The target is a DUF4873 domain-containing protein from an Acidimicrobiia bacterium.

Target sequence: MSYQGYVRVIGEGGNILDVVEASLGAIDHPGHRWGGTMIVWSGGALDGKTMMVDLEVPGSFRAPALILPGPVSGKQRQVSVLGSGDSPFGS

Starting nanobody, numbered sequentially along its chain: QVQLQESGGGLVQPGGSLRLSCAASGLKLRLNLTSWYRQAPGKERELVATTTNDGSYIQYADSVKGRFTISRDNAKNTVSLQMNSLKPEDTAVYYCNLLRVYGGNFLDYWGQGTQVTVSS

Modelled complex:
Amino acid sequence: MSYQGYVRVIGEGGNILDVVEASLGAIDHPGHRWGGTMIVWSGGALDGKTMMVDLEVPGSFRAPALILPGPVSGKQRQVSVLGSGDSPFGS
Amino acid sequence: QVQLQESGGGLVQPGGSLRLSCAASGLKLRLNLTSWYRQAPGKERELVATTTNDGSYIQYADSVKGRFTISRDNAKNTVSLQMNSLKPEDTAVYYCNLLRVYGGNFLDYWGQGTQVTVSS
């Protein structure tokens, strides 16, 4: 199961930090059963940060994830996503 | 080849302390998520503690918060788990896990495990 599309990135206080394109799928790991990547703008709220967030796939529940900074390409940064708990997509 | 070797397990009385260590070879701990998991008999393997290689993120299972401390030494390529105020329910095999995250690629490594037994 996979998801390609926008997600809302929700901070600790429940505030929307950003809305970004994401590519999410299944991961075979006992602690992280889903994850993938997001693309963020350089200098934005998520750029260069390792943090816990909630991700909201449209029409689904908010799911906790750890995000980690990845490679920069032009004015965008790829951000890795390690999800926790149930996948918020694919059903 | 990447190898992880845990040490420091053993038998300890309730309220006691142990320090687990995980030595990694064949891969540097940078660019990785380093974790301790545990598995008690008849139970699923569960997360105990995790840290990023830059130390900017640390997470503990609720059951161990305030009692356990994860730390790492990137120069020695080791990660440690200091376990204080141990309880019988902490009895389990403890595993070191190294998860390499690079873009959309996820690659994990596990040690063989070290037994921790908390009993009178």

All structures and binding effects described here are inferred by computation, and none has been observed experimentally.

## Design 1: Asparagine at 103

Q: What does G103N do in the nanobody's CDR3 loop?

A: It is predicted to weaken binding. G103 makes a backbone hydrogen bond to target S80, whereas the mutant cannot be placed reliably on the target. Glycine allows close approaches and unusual backbone angles, and this bond may depend on either. The starting sequence remains the working design.

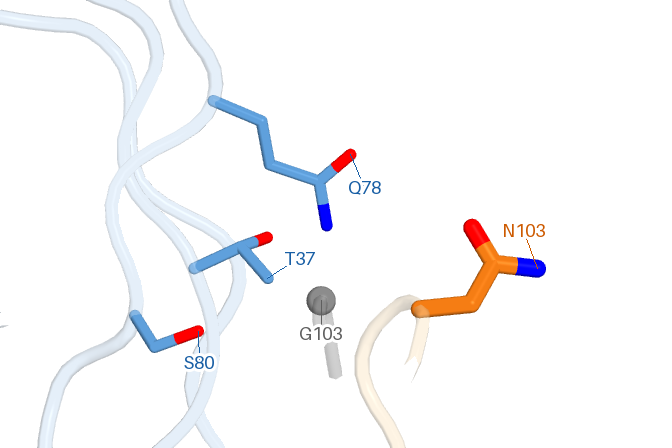
G103N near target T37, Q78 and S80, with the old side chain gray, the new one orange and target residues blue. These views use one predicted model apiece and draw its polar contacts as dashes; a bond that most other predictions lack is treated as absent in the text.

## Design 2: Arginine at 99

Q: How does L99R, also in CDR3, fare?

A: The modelled interaction gets weaker. L99 rests against target H29 and L82, and with arginine no dependable binding mode emerges. A long, charged side chain is probably a poor match for a spot between a ring and a leucine.

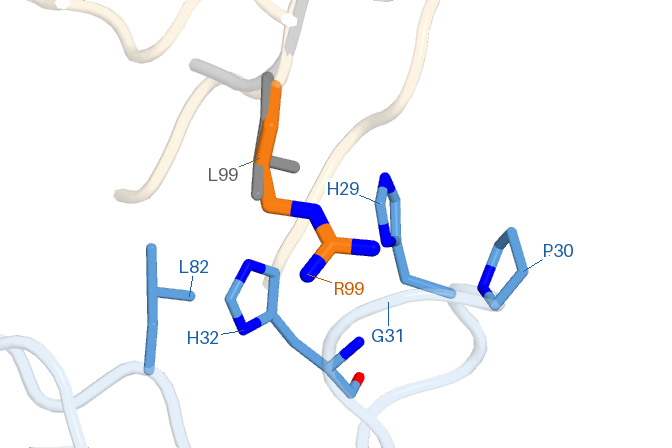
L99R overlaid on the earlier pose, beside target H29, P30, G31, H32 and L82.

## Design 3: Positions 56, 97 and 102

Q: What happens with S56N+N97Y+Y102E?

A: The combination is predicted to be deleterious. S56 in CDR2 only grazes target T50, but in CDR3, N97 hydrogen-bonds to target H29 and Y102 lies against target P71. The mutant's placement is uncertain, and losing either the amide or the ring could be responsible.

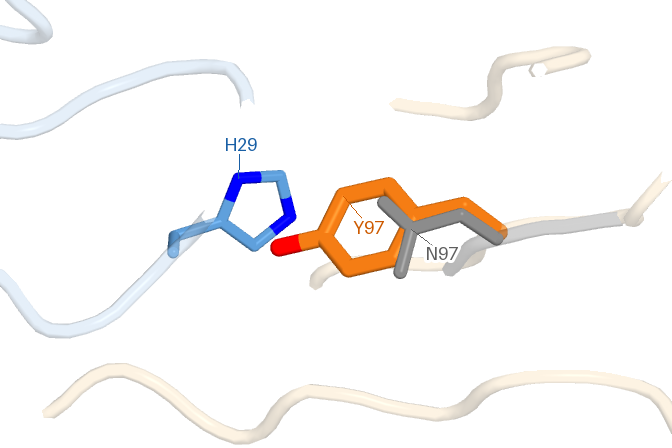
N97Y overlaid on the earlier pose, next to target H29.

## Design 4: Three aromatic substitutions

Q: How does the complex respond to Y57F+L99W+G104H?

A: This set is computed to be unfavorable, with no trustworthy pose. Y57 in CDR2 contacts target M52 and L66, while G104 in CDR3 brushes target T37 and Q78. The new rings at 99 and 104 may cause crowding, though their effects cannot be separated from the loss of Y57's hydroxyl.

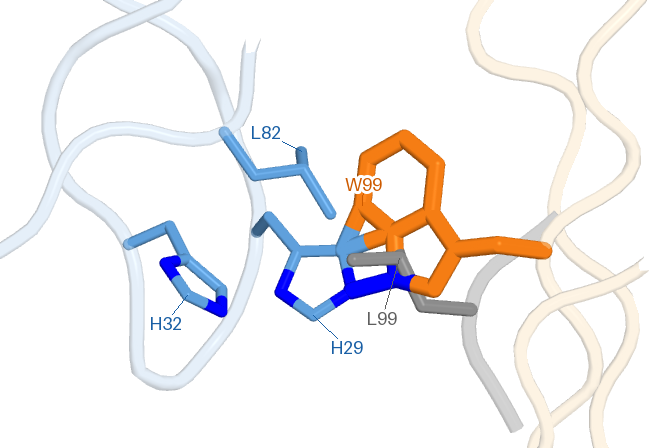
L99W with target H29, H32 and L82.

## Design 5: Aspartate at 106

Q: What is the effect of F106D?

A: Predicted binding weakens. F106 in CDR3 covers target I27, G36 and L82, and the mutant has no well-defined position. Aspartate likely leaves this nonpolar patch poorly covered and brings a charge that is costly to bury.

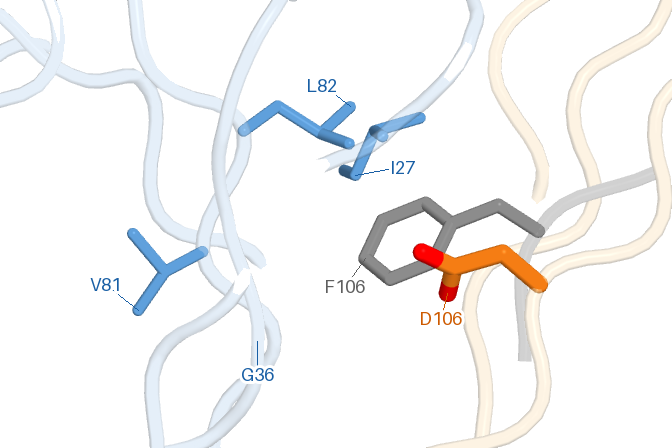
F106D with target I27, G36, V81 and L82.

## Design 6: Two isoleucines

Q: What comes of L33I+V101I?

A: The pair is predicted to weaken binding. L33 in CDR1 meets target L66, and V101 in CDR3 meets target L82. Both positions stay hydrophobic, yet the binding mode becomes uncertain, suggesting that shape matters at one or both.

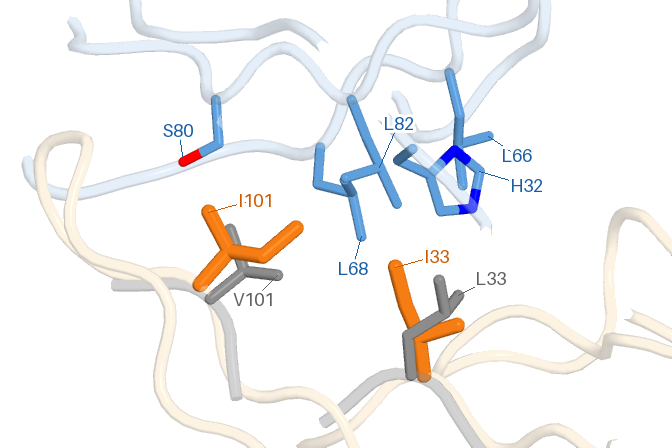
L33I+V101I with target H32, L66, L68, S80 and L82.

## Design 7: Positions 57, 102 and 108

Q: How does Y57H+Y102M+D108Q compare?

A: It is computed to be unfavorable. The original residues contact target M52 and L66 (Y57), P71 (Y102) and H29 (D108, in CDR3). With no reliable model of the new complex, the cause is unresolved.

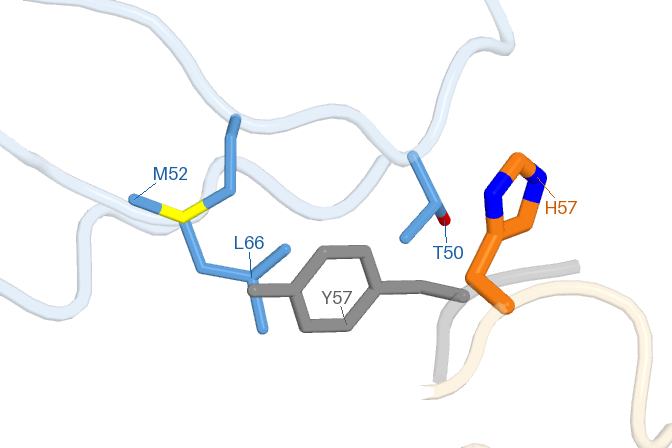
Y57H overlaid on the earlier pose, near target T50, M52 and L66.

## Design 8: Alanine at 104

Q: What does G104A do?

A: It is predicted to strengthen binding substantially. Where glycine only skimmed target T37 and Q78, alanine makes a backbone hydrogen bond to Q78, and nearby Y102 gains contact with target G70. A methyl group restricts backbone motion while adding little bulk, so it may steady CDR3 in a useful shape. G104A enters the working design.

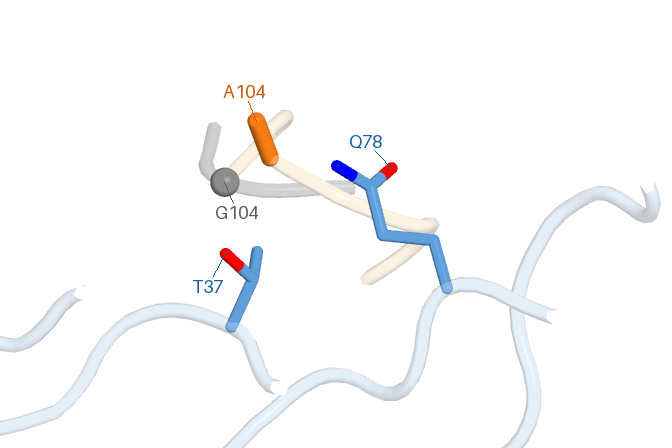
G104A with target T37 and Q78.

## Design 9: Positions 33, 97 and 99

Q: What follows from L33M+N97S+L99M?

A: The modelled interaction gets much weaker, and the pose is unreliable. The leucines were packing against target L66, H29 and L82, and N97 was hydrogen-bonding to H29. Flexible methionines may fit less snugly, or serine may be too short for that bond.

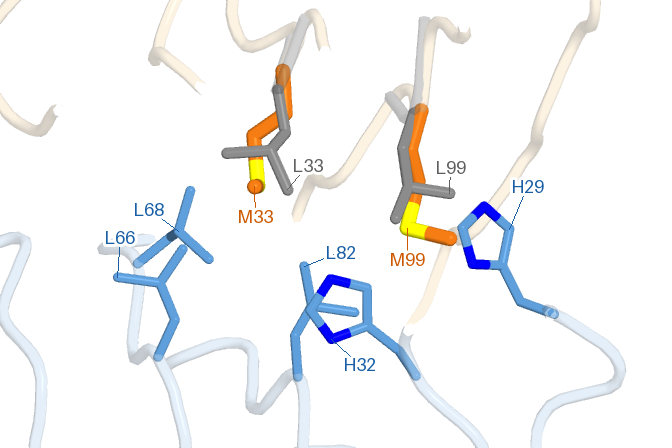
L33M+L99M with target H29, H32, L66, L68 and L82.

## Design 10: Neighbors in CDR3

Q: How does Y102L+G103S fare?

A: It is predicted to be strongly deleterious. Y102 lies over target G70 and P71, a good setting for a flat ring, and G103 bonds to target S80. The mutant cannot be positioned with confidence, and either mutation could disturb this stretch of loop.

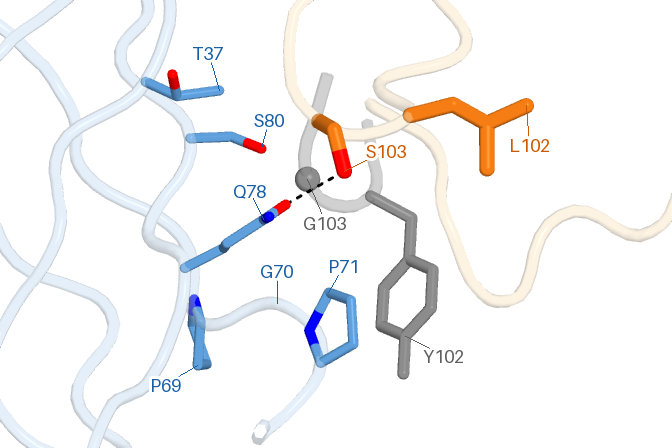
Y102L+G103S with target T37, P69, G70, P71, Q78 and S80.

## Design 11: Positions 56, 57 and 103

Q: What about S56N+Y57F+G103Q?

A: Predicted binding weakens sharply, with no clear binding mode. S56 has little contact to lose, and phenylalanine retains the ring that meets target M52 and L66. Given design 1, replacing the glycine at target S80 is a plausible cause, though it is not isolated here.

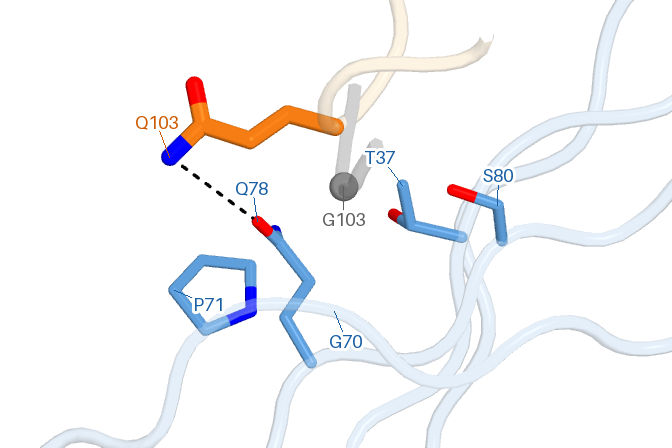
G103Q with target T37, G70, P71, Q78 and S80.

## Design 12: Isoleucine at 101

Q: What does V101I do on its own?

A: It is computed to be unfavorable. Isoleucine keeps valine's contact with target L82 and also reaches target L68, so the contacts do not explain the loss. The extra carbon may strain the fit, and valine stays.

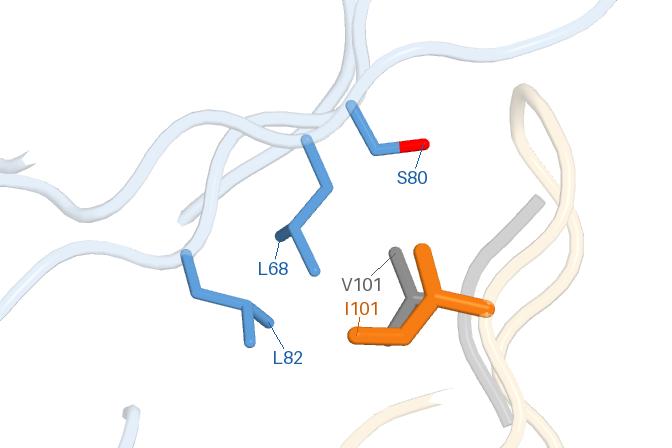
V101I with target L68, S80 and L82.

## Design 13: Threonine at 108

Q: What is the effect of D108T?

A: It is predicted to be neutral. In the working design, D108 only brushes target D28 and H29, and threonine likewise brushes H29. The charge seems to matter little here, and the working design is unchanged.

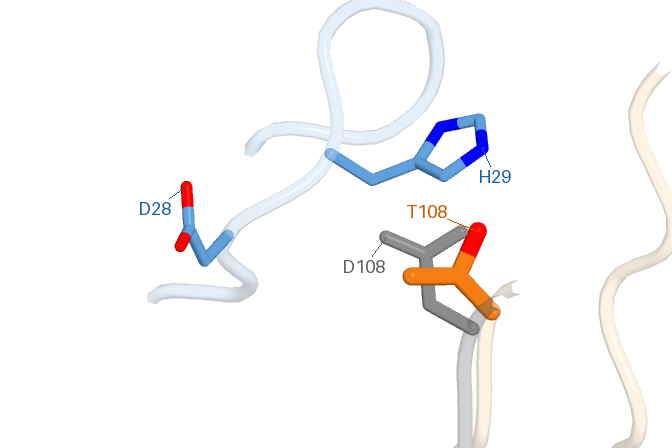
D108T with target D28 and H29.

## Design 14: Positions 99, 102 and 104

Q: How does L99Q+Y102M+A104Y turn out?

A: The modelled interaction becomes far weaker and loses its defined pose. The mutations put a polar group against target H29 and L82, remove the ring from target G70 and P71, and add bulk where A104 bonds to target Q78. Any of these could contribute.

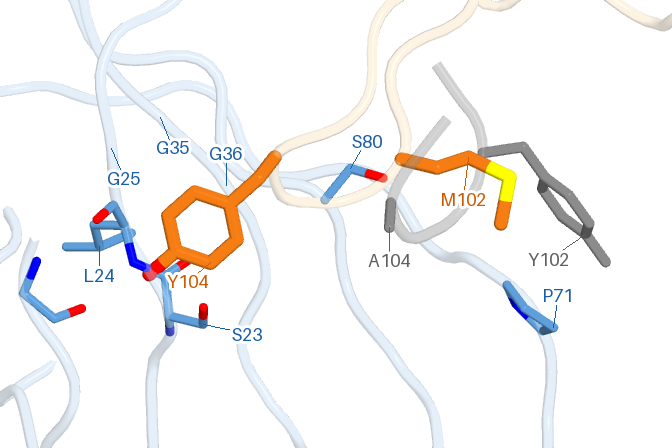
Y102M+A104Y overlaid on the earlier pose, with target Y3, S23, L24, G25, G35, G36, P71 and S80.

## Design 15: Leucine at 57

Q: What happens with Y57L?

A: Predicted binding is essentially unchanged. Leucine contacts target M52 and L66 just as tyrosine does, suggesting that nonpolar bulk is enough here. The working design keeps Y57.

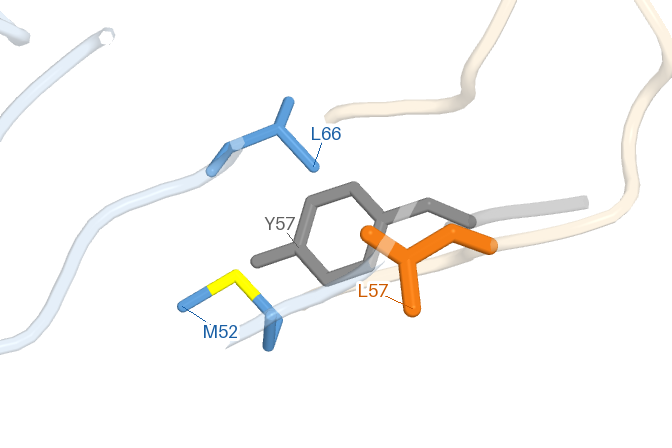
Y57L with target M52 and L66.

## Design 16: Positions 97, 103 and 106

Q: What does N97G+G103T+F106L do?

A: It is computed to be highly unfavorable, and the nanobody's placement is uncertain. It removes the amide that bonds to target H29, adds a branched side chain near target S80, and shrinks the cover over target I27 and L82. The share of each is unknown.

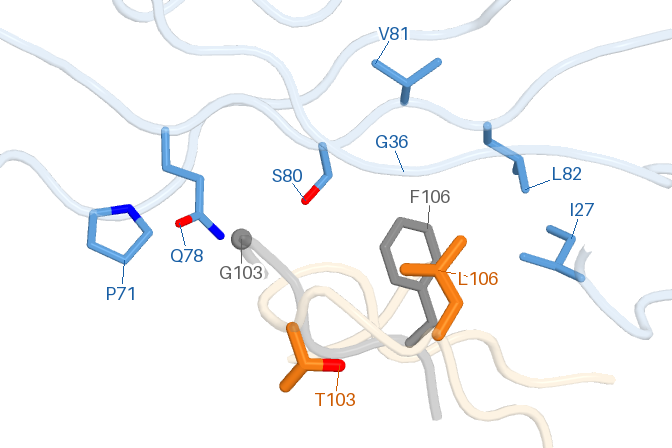
G103T+F106L with target I27, G36, P71, Q78, S80, V81 and L82.

## Design 17: Positions 31 and 108

Q: How does L31I+D108T compare?

A: The pair is predicted to be beneficial. Position 31 in CDR1 has no consistent target contact before or after, and T108 only grazes target H29. The gains appear elsewhere: N32 meets target L68, F106 reaches target H29, and framework E44 forms a salt bridge with target R33.

Since D108T alone was computed to be neutral, L31I probably matters, by itself or through the pairing, perhaps by reshaping CDR1. Both mutations join the working design.

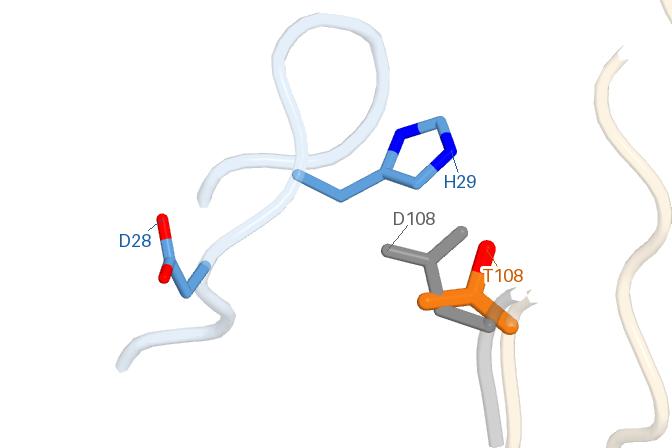
D108T beside target D28 and H29.

## Design 18: Positions 32 and 106

Q: What comes of N32L+F106H?

A: It is predicted to weaken binding greatly. The nanobody shifts, and position 32 trades target L68 for S80 and L82. H106 touches target I27 and G36 but lacks phenylalanine's contacts with H29 and L82.

T52 gains target L68 and T108 bonds to the backbone of target D28, but L33 leaves target L66 and framework Y37 leaves target H29 and G31. The new contacts apparently fail to compensate, and either mutation could drive the shift.

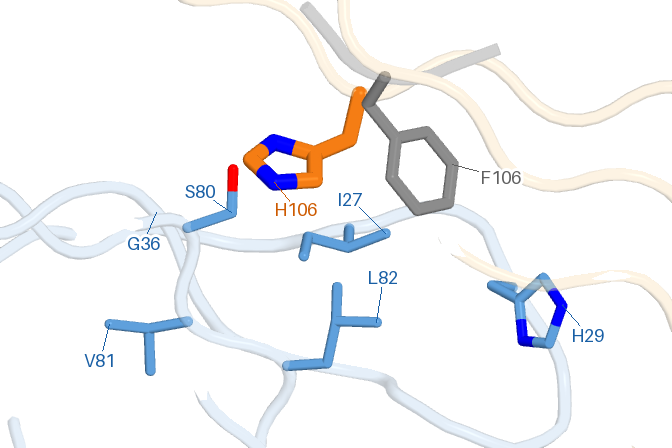
F106H with target I27, H29, G36, S80, V81 and L82.

## Design 19: Positions 56, 99 and 108

Q: What is the effect of S56D+L99I+T108S?

A: The modelled interaction gets stronger. D56 gives up serine's faint touch on target T50, I99 packs against target H29 as leucine did, and S108 still only skims H29. Elsewhere, V101 gains target L68 while A104 loses its bond to target Q78.

These small changes do not clearly explain the gain, and no single mutation can be credited. All three are carried forward.

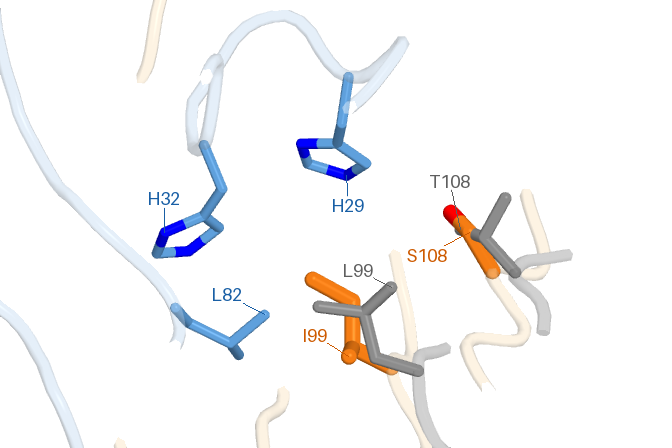
L99I+T108S with target H29, H32 and L82.

## What the target wants

Design 19 is the best overall, with a confidently modelled interface and much stronger predicted binding than the start. It carries L31I+S56D+L99I+G104A+D108S.

Final sequence: QVQLQESGGGLVQPGGSLRLSCAASGLKLRINLTSWYRQAPGKERELVATTTNDGDYIQYADSVKGRFTISRDNAKNTVSLQMNSLKPEDTAVYYCNLIRVYGANFLSYWGQGTQVTVSS

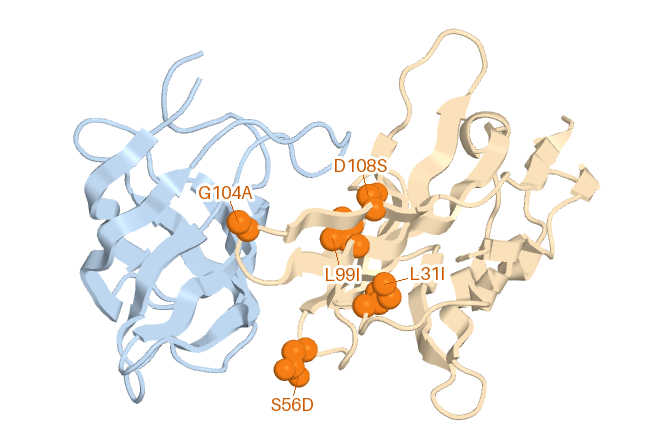
The final complex, with the target pale blue, the nanobody pale orange and side chains that differ from the start as orange spheres.

The predictions favor a binder that surrounds target H29, with a hydrogen bond from N97 and packing from I99, F106 and framework Y37 and W110. They also favor mostly nonpolar cover over the target's strands: V101 and F106 on L82, N32 and V101 on L68, L33 and T52 on L66, and tyrosine or leucine at 57 on M52.

In CDR3, the favored arrangement has Y102's ring over target G70 and P71, glycine at 103 for the backbone bond to target S80, and alanine at 104. G104A gives the largest predicted gain, although its bond to target Q78 does not persist. Positions 31, 56 and 108 make little direct contact and leave room for variation.

The clearest things to avoid, going by the predictions, are arginine at 99, aspartate at 106, isoleucine at 101 and asparagine at 103. Every other replacement of G103, and every replacement of L33, N97 or Y102, also comes with weaker predicted binding, though only alongside other mutations. Overall, the models favor small adjustments around a preserved, closely fitting hydrophobic interface.